A Worked Example: Reshaping a Small Binder Against a UPF0102 Protein

The target was the UPF0102 protein CL831_04130 from Bacteroidota, a member of a family named for being uncharacterized. The binder was a minibinder of 68 residues. Its changes were tried in turn, each made on the best design so far, called here the running best. Everything below is computed, not measured: the structures are models, and each verdict comes from a score on a predicted interface rather than from an assay. Whether any of these designs binds in reality is unknown.

Target sequence: MKMTSSETGRRGELFAEKYLQSIGFKIIDKNWRWRKCEIDIVAIHNGMVVFLEVKTRGSRAIDEGVVVKQGQRQRIVVAASAYLAMKVTGNIECRFDVVRVRMSKGGWRLDHIQDVFEGASI

Starting design: MIDYDKLVKEKLREEGYTPLSDVYYEAYDGPVIPRVLVKDKDGNYYYADTKFDIDDNVTIIDLQPYKV

Backbone model:
């Protein structure tokens, strides 16, 4: 049976969540929208706020990698800054991660790329 | 919404194992491997590794003996 790109995306996001929880992430928000920006997952891990983009087959992601386009990066940073100002008390470190999830011949596969915006300031 | 934890646990019970833990979805930049601590009917403990196919079928892919 052939999965639609929408169905693959929903299942991939669920596996990303299960994976993150299994390695000690506490998910505190999902699909948080601010203006025209969306953050797929907001979590706490090791005392940091982690903002995560989940890339699945059939999403907007380009298959050649997990590189975030410059315009998307700026929007994500703005949305993350708004989240911190509105929903997080005190000064807390944050980072940006990407989780890529896809179905292959051998089953579901997952890559977790941490701190993709290294050196960014919010 | 698909309850993947239930699918894993039901398959393990079908194969004669009693799930004893939550399902842990480990990955190391590769396959997602749902893992559960189980016991058989003789009281032997195992970590059971499973996988999902595209149709949400569960296969047990490894059983690692576990000693308390």
């Amino acid at each position: 049976m052939k999965m639609t790109s929408s169905e693959t995306g929903r299942r991939g996001e669920l596996f990303a969540e299960k994976y993150l929880q299994s390695i000690g992430f506490k998910i505190i928000d999902k699909n948080w929208r601010w203006r025209k920006c969306e953050i797929d997952i907001v979590a706490i891990h090791n005392g940091m706020v982690v903002f995560l983009e989940v890339k699945t087959r059939g999403s907007r992601a380009i298959d050649e990698g997990v590189v975030v386009k410059q315009g998307q990066r700026q929007r994500i940073v703005v949305a993350a800054s708004a989240y911190l100002a509105m929903k997080v008390t005190g000064n807390i470190e944050c980072r940006f991660d990407v989780v890529r999830v896809r179905m292959s011949k051998g089953g579901w596969r997952l890559d977790h790329i941490q701190d993709v915006f290294e050196g960014a300031s919010i | 919404m698909i309850d993947y934890d239930k699918l894993v646990k039901e398959k393990l019970r079908e194969e004669g194992y009693t799930p004893l833990s939550d399902v842990y979805y480990e990955a190391y930049d590769g396959p997602v491997i749902p893992r559960v601590l189980v016991k058989d009917k003789d009281g032997n403990y195992y970590y059971a590794d499973t996988k999902f196919d595209i149709d949400d079928n569960v296969t047990i892919i490894d059983l690692q003996p576990y000693k308390v």

In the starting model, the binder lay against two neighboring parts of the target: a helix running from R11 to S22, and a strand from W108 to D111. The binder's first helix supplied Y4, which hydrogen-bonded to R11 and packed on L14 and F15, and D5, which formed a salt bridge with K18. On its first strand, Y24 packed on S22, Y25 packed on F15 and K18, and A27 packed on Y19 and L110. The loop that followed held D29, close to the like-charged D111 but hydrogen-bonded to the backbone of H112, and G30, paired backbone to backbone with L110. On the second strand, P31 packed on R109, while V32 packed on W108, R109 and L110 and paired through its backbone with W108. Farther along the chain, F52 packed on F15, I54 packed on M3 and M103, and D56 formed a salt bridge with R11.

The first design carried two changes, P31E on the second strand and D53R on the third. Flagging P31E with D53R: predicted to be probably much looser than the running best, which remained the starting design. P31 had packed on the target's R109, and D53 had lain near R11, M103 and W108 with only slight contact. Neither replacement side chain could be placed with confidence. One plausible reason is charge, since D53R put a positive side chain where an acidic one had sat near the target's R11. The two changes came together, so neither can be blamed alone.

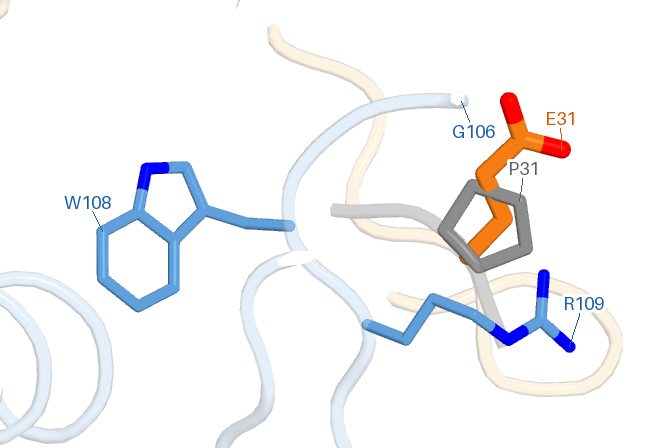
P31E, with the old side chain in gray, the new one in orange and the target's G106, W108 and R109 in blue. These views use one predicted model apiece and draw its polar contacts as dashes; a bond that most other predictions lack is treated as absent in the text.

The next design paired P31E with V32M, two neighbors on the second strand. Under P31E and V32M, the predicted affinity of this binder moved upward, and the pair became the running best. E31 made only light contact with the target's G106, W108 and R109, where the proline had packed on R109. M32 kept the backbone pairing with W108 and packed on F15 and W108, whereas V32 had packed on W108, R109 and L110. Nearby, D29 no longer sat close to D111 or bonded to H112, and its backbone now hydrogen-bonded to R109. The longer nonpolar side chain of methionine may have helped, but this design could not separate its effect from that of E31.

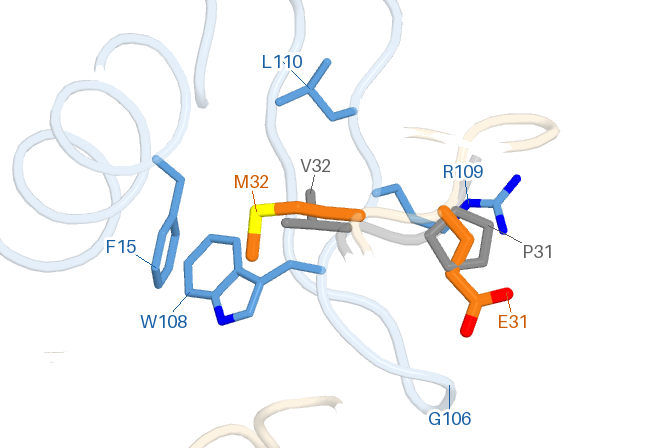
V32M and P31E beside the target's F15, G106, W108, R109 and L110.

M32V then put valine back at position 32 while leaving E31 in place. Against the running best, the M32V variant lost heavily on predicted affinity, and M32 stayed. The backbone pairing with W108 survived, as did the packing on W108. The valine gained contact with the target's L110 but gave up the methionine's packing on F15. Valine is the smaller side chain and offers less nonpolar surface, which probably counted against it. With E31 present in both designs, this comparison isolated position 32 and showed that methionine mattered to the predicted gain.

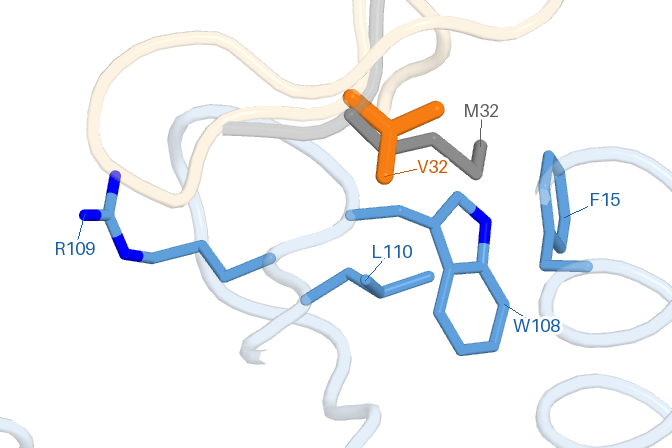
M32V beside the target's F15, W108, R109 and L110.

A27N replaced a small nonpolar residue on the first strand with a polar one. Under A27N, predicted affinity for the target went down by a large step, so A27 was kept. A27 had packed on the target's Y19 and L110. N27 still packed on Y19, and its side chain hydrogen-bonded to the backbone of L110, but the packing on L110 was gone. The new hydrogen bond evidently did not make up the difference in the prediction. A likely reason is that a polar amide is a poorer match than a methyl group for a nonpolar contact.

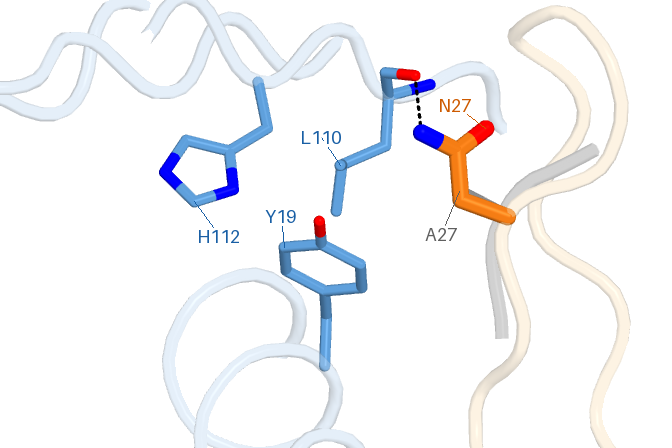
A27N beside the target's Y19, L110 and H112.

Two changes came next, G30Q in the loop before the second strand and K51E on the third strand. Flagging G30Q with K51E: predicted to be probably far looser than the running best, which was left unchanged. G30 has no side chain, and it had met the target through its backbone alone, bonding to R109 and pairing with the backbone of L110. K51 had made slight contact with G106. Neither new side chain settled into a trustworthy position. Glutamine may have crowded a spot where the two backbones ran close together, but the design did not show how much of the loss belonged to K51E.

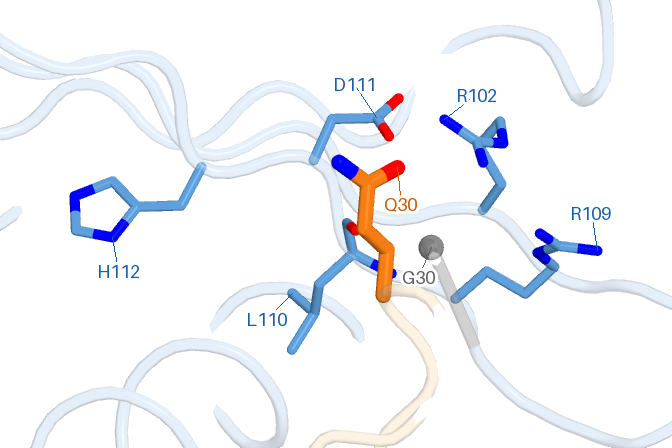
G30Q beside the target's R102, R109, L110, D111 and H112.

I54E exchanged a nonpolar residue for an acidic one, in the loop after the third strand. Under I54E, the predicted affinity of this binder moved sharply downward, and I54 was retained. The isoleucine had packed on two target methionines, M3 and M103, while its backbone hydrogen-bonded to R11. The glutamate could not be modelled there with confidence, so its own contacts are unclear. The probable reason is polarity: a charged side chain gains little from two nonpolar methionines and gives up the contact that isoleucine made with them.

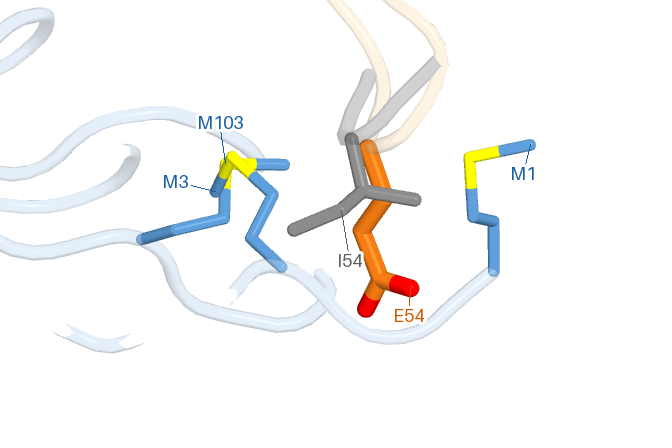
I54E, laid onto the earlier design's pose, beside the target's M1, M3 and M103.

Y25T cut a large aromatic residue on the first strand down to a small polar one. Against the running best, the Y25T variant lost on predicted affinity, and by a wide margin, so Y25 stayed. The tyrosine had packed on the target's F15 and K18, and its backbone had hydrogen-bonded to S22. The threonine's position was too uncertain to say which of these contacts survived. Threonine has no ring and far less surface to lay against F15 and the carbon chain of K18, which probably accounts for much of the drop.

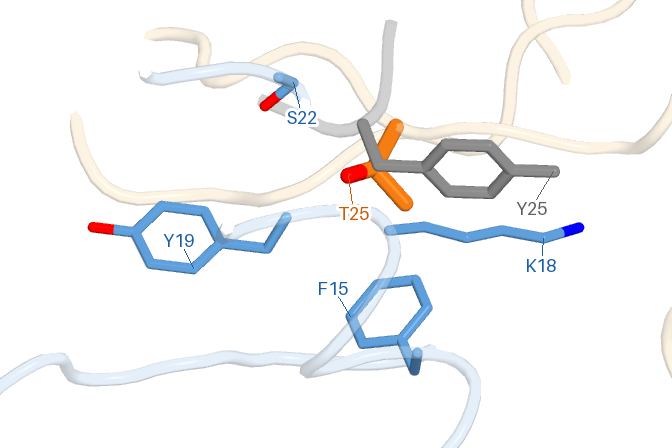
Y25T beside the target's F15, K18, Y19 and S22.

Y24L altered the residue next door, trading an aromatic side chain for a smaller, wholly nonpolar one. Under Y24L, predicted affinity for the target went up, and L24 joined E31 and M32 in the running best. The contacts do not explain why. Y24 had packed on the target's S22, and L24 packed on the same serine, with no other listed contact gained or lost. The result supports leucine over tyrosine here, but it gives no mechanism.

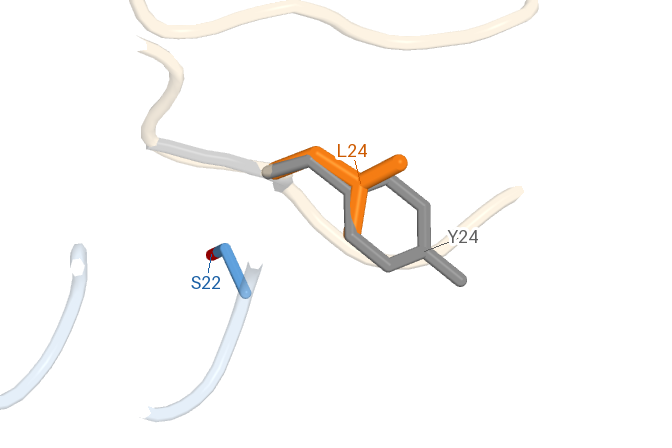
Y24L beside the target's S22.

M32V was tried again, now with L24 in the background. Flagging M32V: predicted to be probably much looser than the running best, which kept its methionine. This time the valine packed on the target's F15, W108 and L110 and kept its backbone pairing with W108, so its own list of contacts was no shorter than the methionine's. The losses lay elsewhere: L24 no longer packed on S22, and the backbone of G30 no longer bonded to R109. Valine's smaller nonpolar surface remains a reasonable explanation, although the contacts at position 32 do not show it directly.

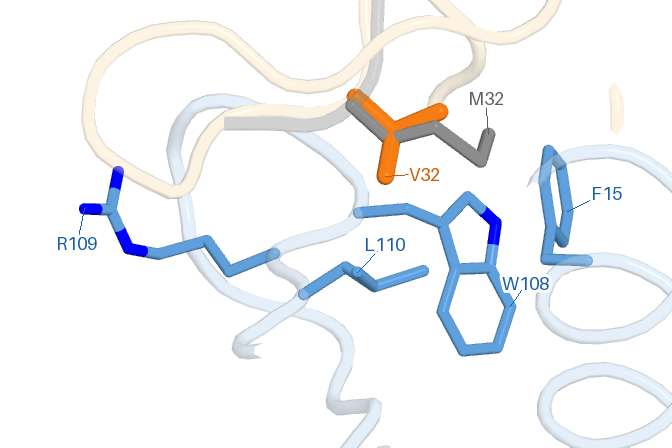
M32V beside the target's F15, W108, R109 and L110, in the design carrying L24.

M32L tested another nonpolar side chain at the same place, larger than valine and branched where methionine is not. Under M32L, the predicted affinity of this binder did not move appreciably, and the running best stayed as it was. L32 packed on the target's F15 and W108 as methionine had, added L110, and kept the backbone pairing with W108. The backbone bond from G30 to R109 was lost. Leucine and methionine both offer more nonpolar surface than valine, which may be why they came out level.

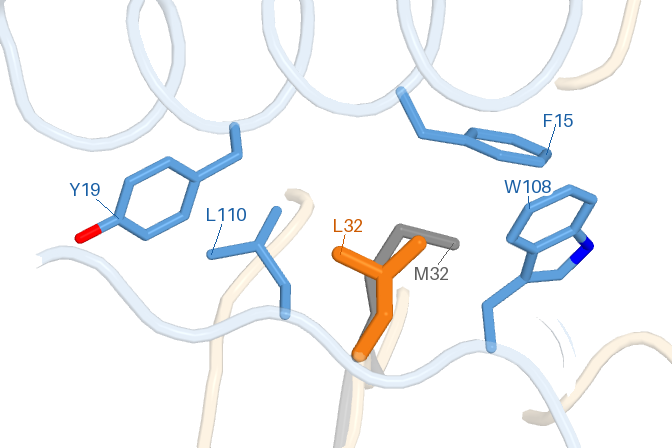
M32L beside the target's F15, Y19, W108 and L110.

Y4L turned to the first helix and removed both a ring and a hydroxyl group. Against the running best, the Y4L variant tied on predicted affinity, and Y4 was kept. The leucine lost the hydrogen bond to the target's R11 but still packed on L14 and F15. Around it, I2 came to pack on R11 and M32 on L110, while G30 lost its backbone bond to R109. Nonpolar packing on L14 and F15 may be the more important part of this contact, since it persisted when the hydrogen bond did not.

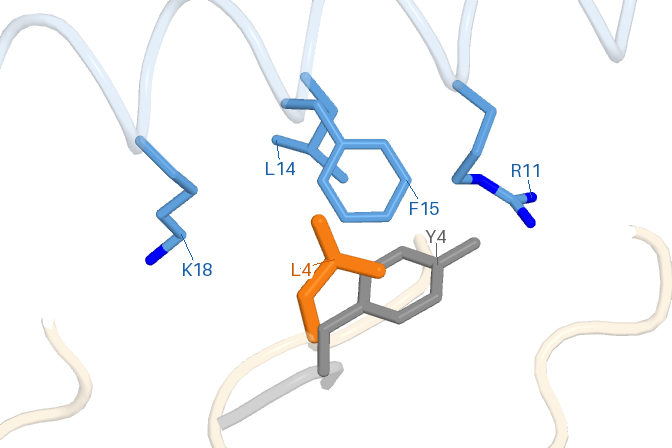
Y4L beside the target's R11, L14, F15 and K18.

E31W put a large aromatic residue in place of an acidic one on the second strand. Under E31W, predicted affinity for the target went up, and W31 entered the running best beside L24 and M32. E31 had made only light contact with the target, whereas W31 packed on G106, G107 and R109. M32 also came to pack on L110, while A27 lost its packing there and the backbone of D29 lost its bond to R109. The likely reason is size: tryptophan has a broad surface to lay over two glycines, which have no side chains of their own, and along the arginine.

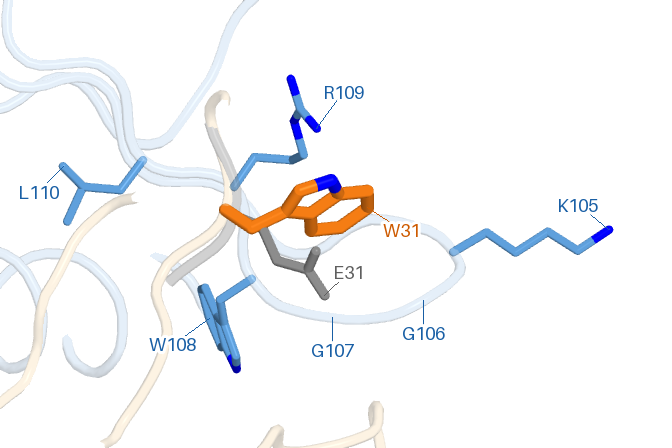
E31W beside the target's K105, G106, G107, W108, R109 and L110.

F52M replaced an aromatic residue on the third strand with a flexible nonpolar one. Flagging F52M: predicted to be probably looser than the running best, so F52 remained. Both side chains packed on the target's F15, and the only listed loss was M32's packing on L110. Methionine is nonpolar too, so polarity is unlikely to be the issue. A possible reason is the loss of a ring that could pack against the ring of F15.

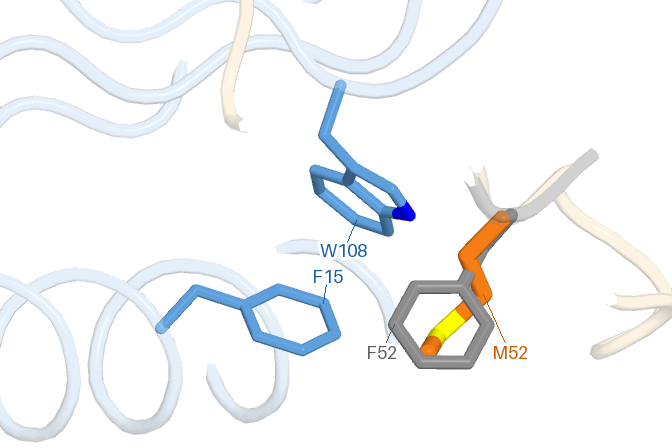
F52M beside the target's F15 and W108.

A27Y returned to the small residue on the first strand and made it large and aromatic. Under A27Y, the predicted affinity of this binder moved far downward, and alanine was kept. Y27 actually made more contacts of its own, packing on the target's Y19 and L110 and hydrogen-bonding through its side chain to the backbone of L110. Elsewhere, L24 lost S22, G30 lost its backbone bond to R109, and I54 lost M3, though the backbone of I54 regained a bond to R11. The bulk of tyrosine probably disturbed its surroundings by more than its own contacts repaid.

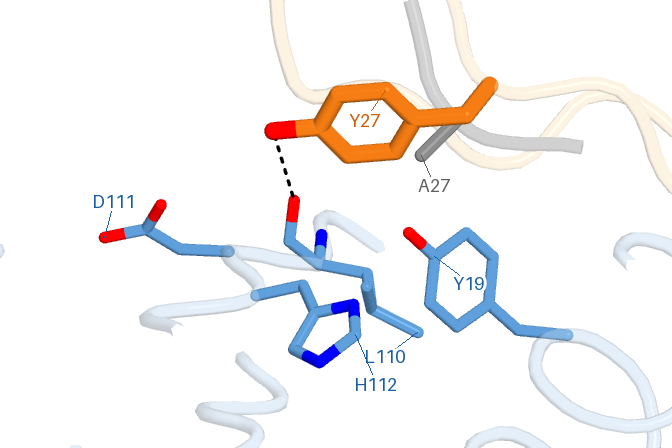
A27Y beside the target's Y19, L110, D111 and H112.

D5K reversed the charge of a residue on the first helix. Against the running best, the D5K variant lost badly on predicted affinity, so D5 stayed. The aspartate had formed a salt bridge with the target's K18. The new lysine could not be placed reliably, but the probable reason is simple: the change removed an attraction between opposite charges and set two positive side chains near each other.

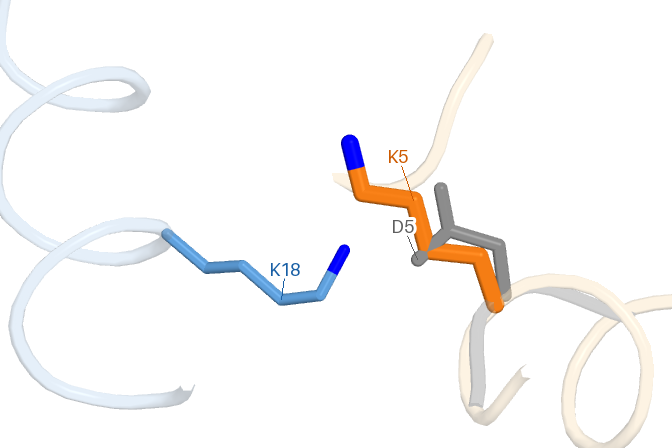
D5K, laid onto the earlier design's pose, beside the target's K18.

Another design combined Y4N on the first helix with E26Q on the first strand. Under Y4N and E26Q, predicted affinity for the target went down, and neither change was kept. N4 held on to the hydrogen bond with the target's R11 and the packing on F15 but lost L14. Residue 26 touched Y19 only lightly, before and after. I2 gained packing on R11, and Y25 gained Y19. Asparagine is smaller and more polar than tyrosine or leucine, which may explain the drop, though E26Q was never tested alone.

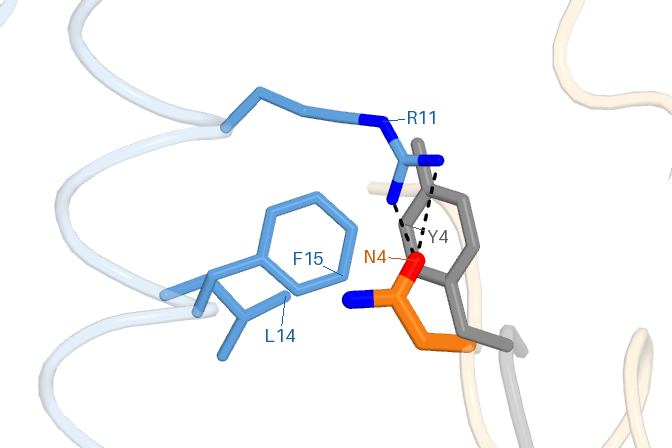
Y4N beside the target's R11, L14 and F15.

K6E, on the first helix, was then joined with M32V. Flagging K6E with M32V: predicted to be probably far looser than the running best, which was unchanged. Residue 6 had no steady contact with the target as either lysine or glutamate. V32 kept W108 and L110 and the backbone pairing with W108 but lost the packing on F15. Valine alone had already brought large predicted losses in two earlier backgrounds, so its smaller nonpolar surface may again be responsible, but the share due to K6E is unknown.

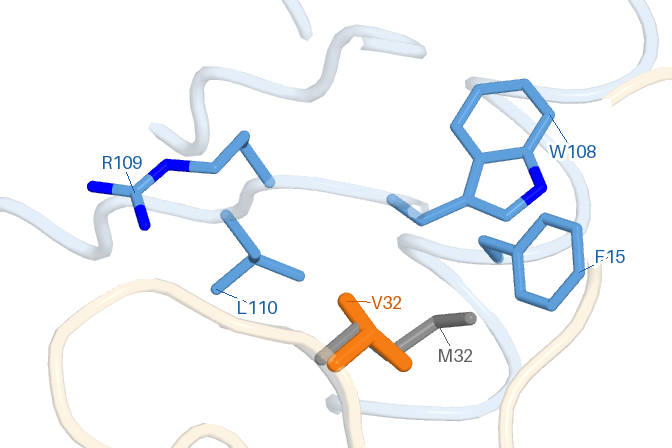
M32V beside the target's F15, W108, R109 and L110, in the design carrying W31.

The best design overall was therefore the one with L24, W31 and M32, which differs from the start by Y24L, P31W and V32M. It was predicted to be far better than the starting design, with a confidently modelled interface.

Best design: MIDYDKLVKEKLREEGYTPLSDVLYEAYDGWMIPRVLVKDKDGNYYYADTKFDIDDNVTIIDLQPYKV

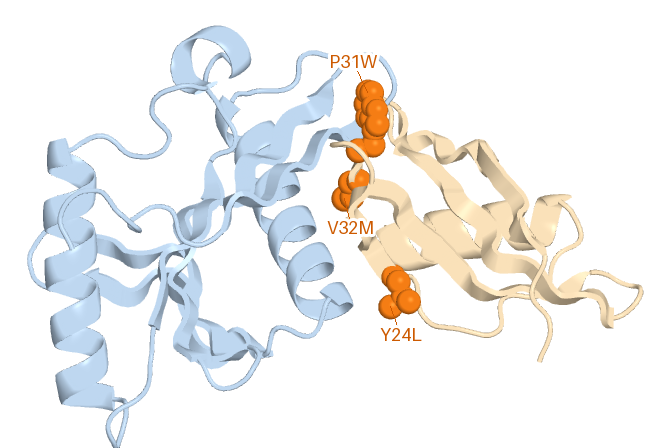
The whole final complex, with the target in pale blue, the binder in pale orange and the side chains that differ from the start as orange spheres.

Taken together, the predictions favor a binder that covers the target's F15 and the nearby strand with well-sized nonpolar side chains, and places charge only where the target answers it. Position 32 wants methionine or leucine over W108 and F15; valine was predicted to be much worse each time it returned. Position 31 favors tryptophan over glutamate, across G106, G107 and R109, although tryptophan was never compared directly with the original proline.

Around F15, the predictions favor keeping tyrosine at 25 and phenylalanine at 52. Position 4 accepts tyrosine or leucine, and asparagine looked worse there, though only alongside another change. Position 54 calls for a nonpolar side chain against M3 and M103, not an acid. Position 24 favors leucine over tyrosine, for reasons the contacts leave open.

Position 27 should stay small and nonpolar, since both a polar and a bulky replacement were predicted to cost a great deal, even with an added hydrogen bond. D5 should keep its negative charge opposite K18. D56, which held a salt bridge with R11 in both the starting and the best models, was never varied, so its importance is untested. Glycine at 30 is the cautious choice where the backbones meet, and a positive charge at 53, near R11, is best avoided, but both of those lessons come from paired changes and remain tentative. The broader lesson is that gaining a contact did not guarantee a better prediction: what a side chain displaced, and how well its size and polarity suited its neighbors, seemed to matter as much.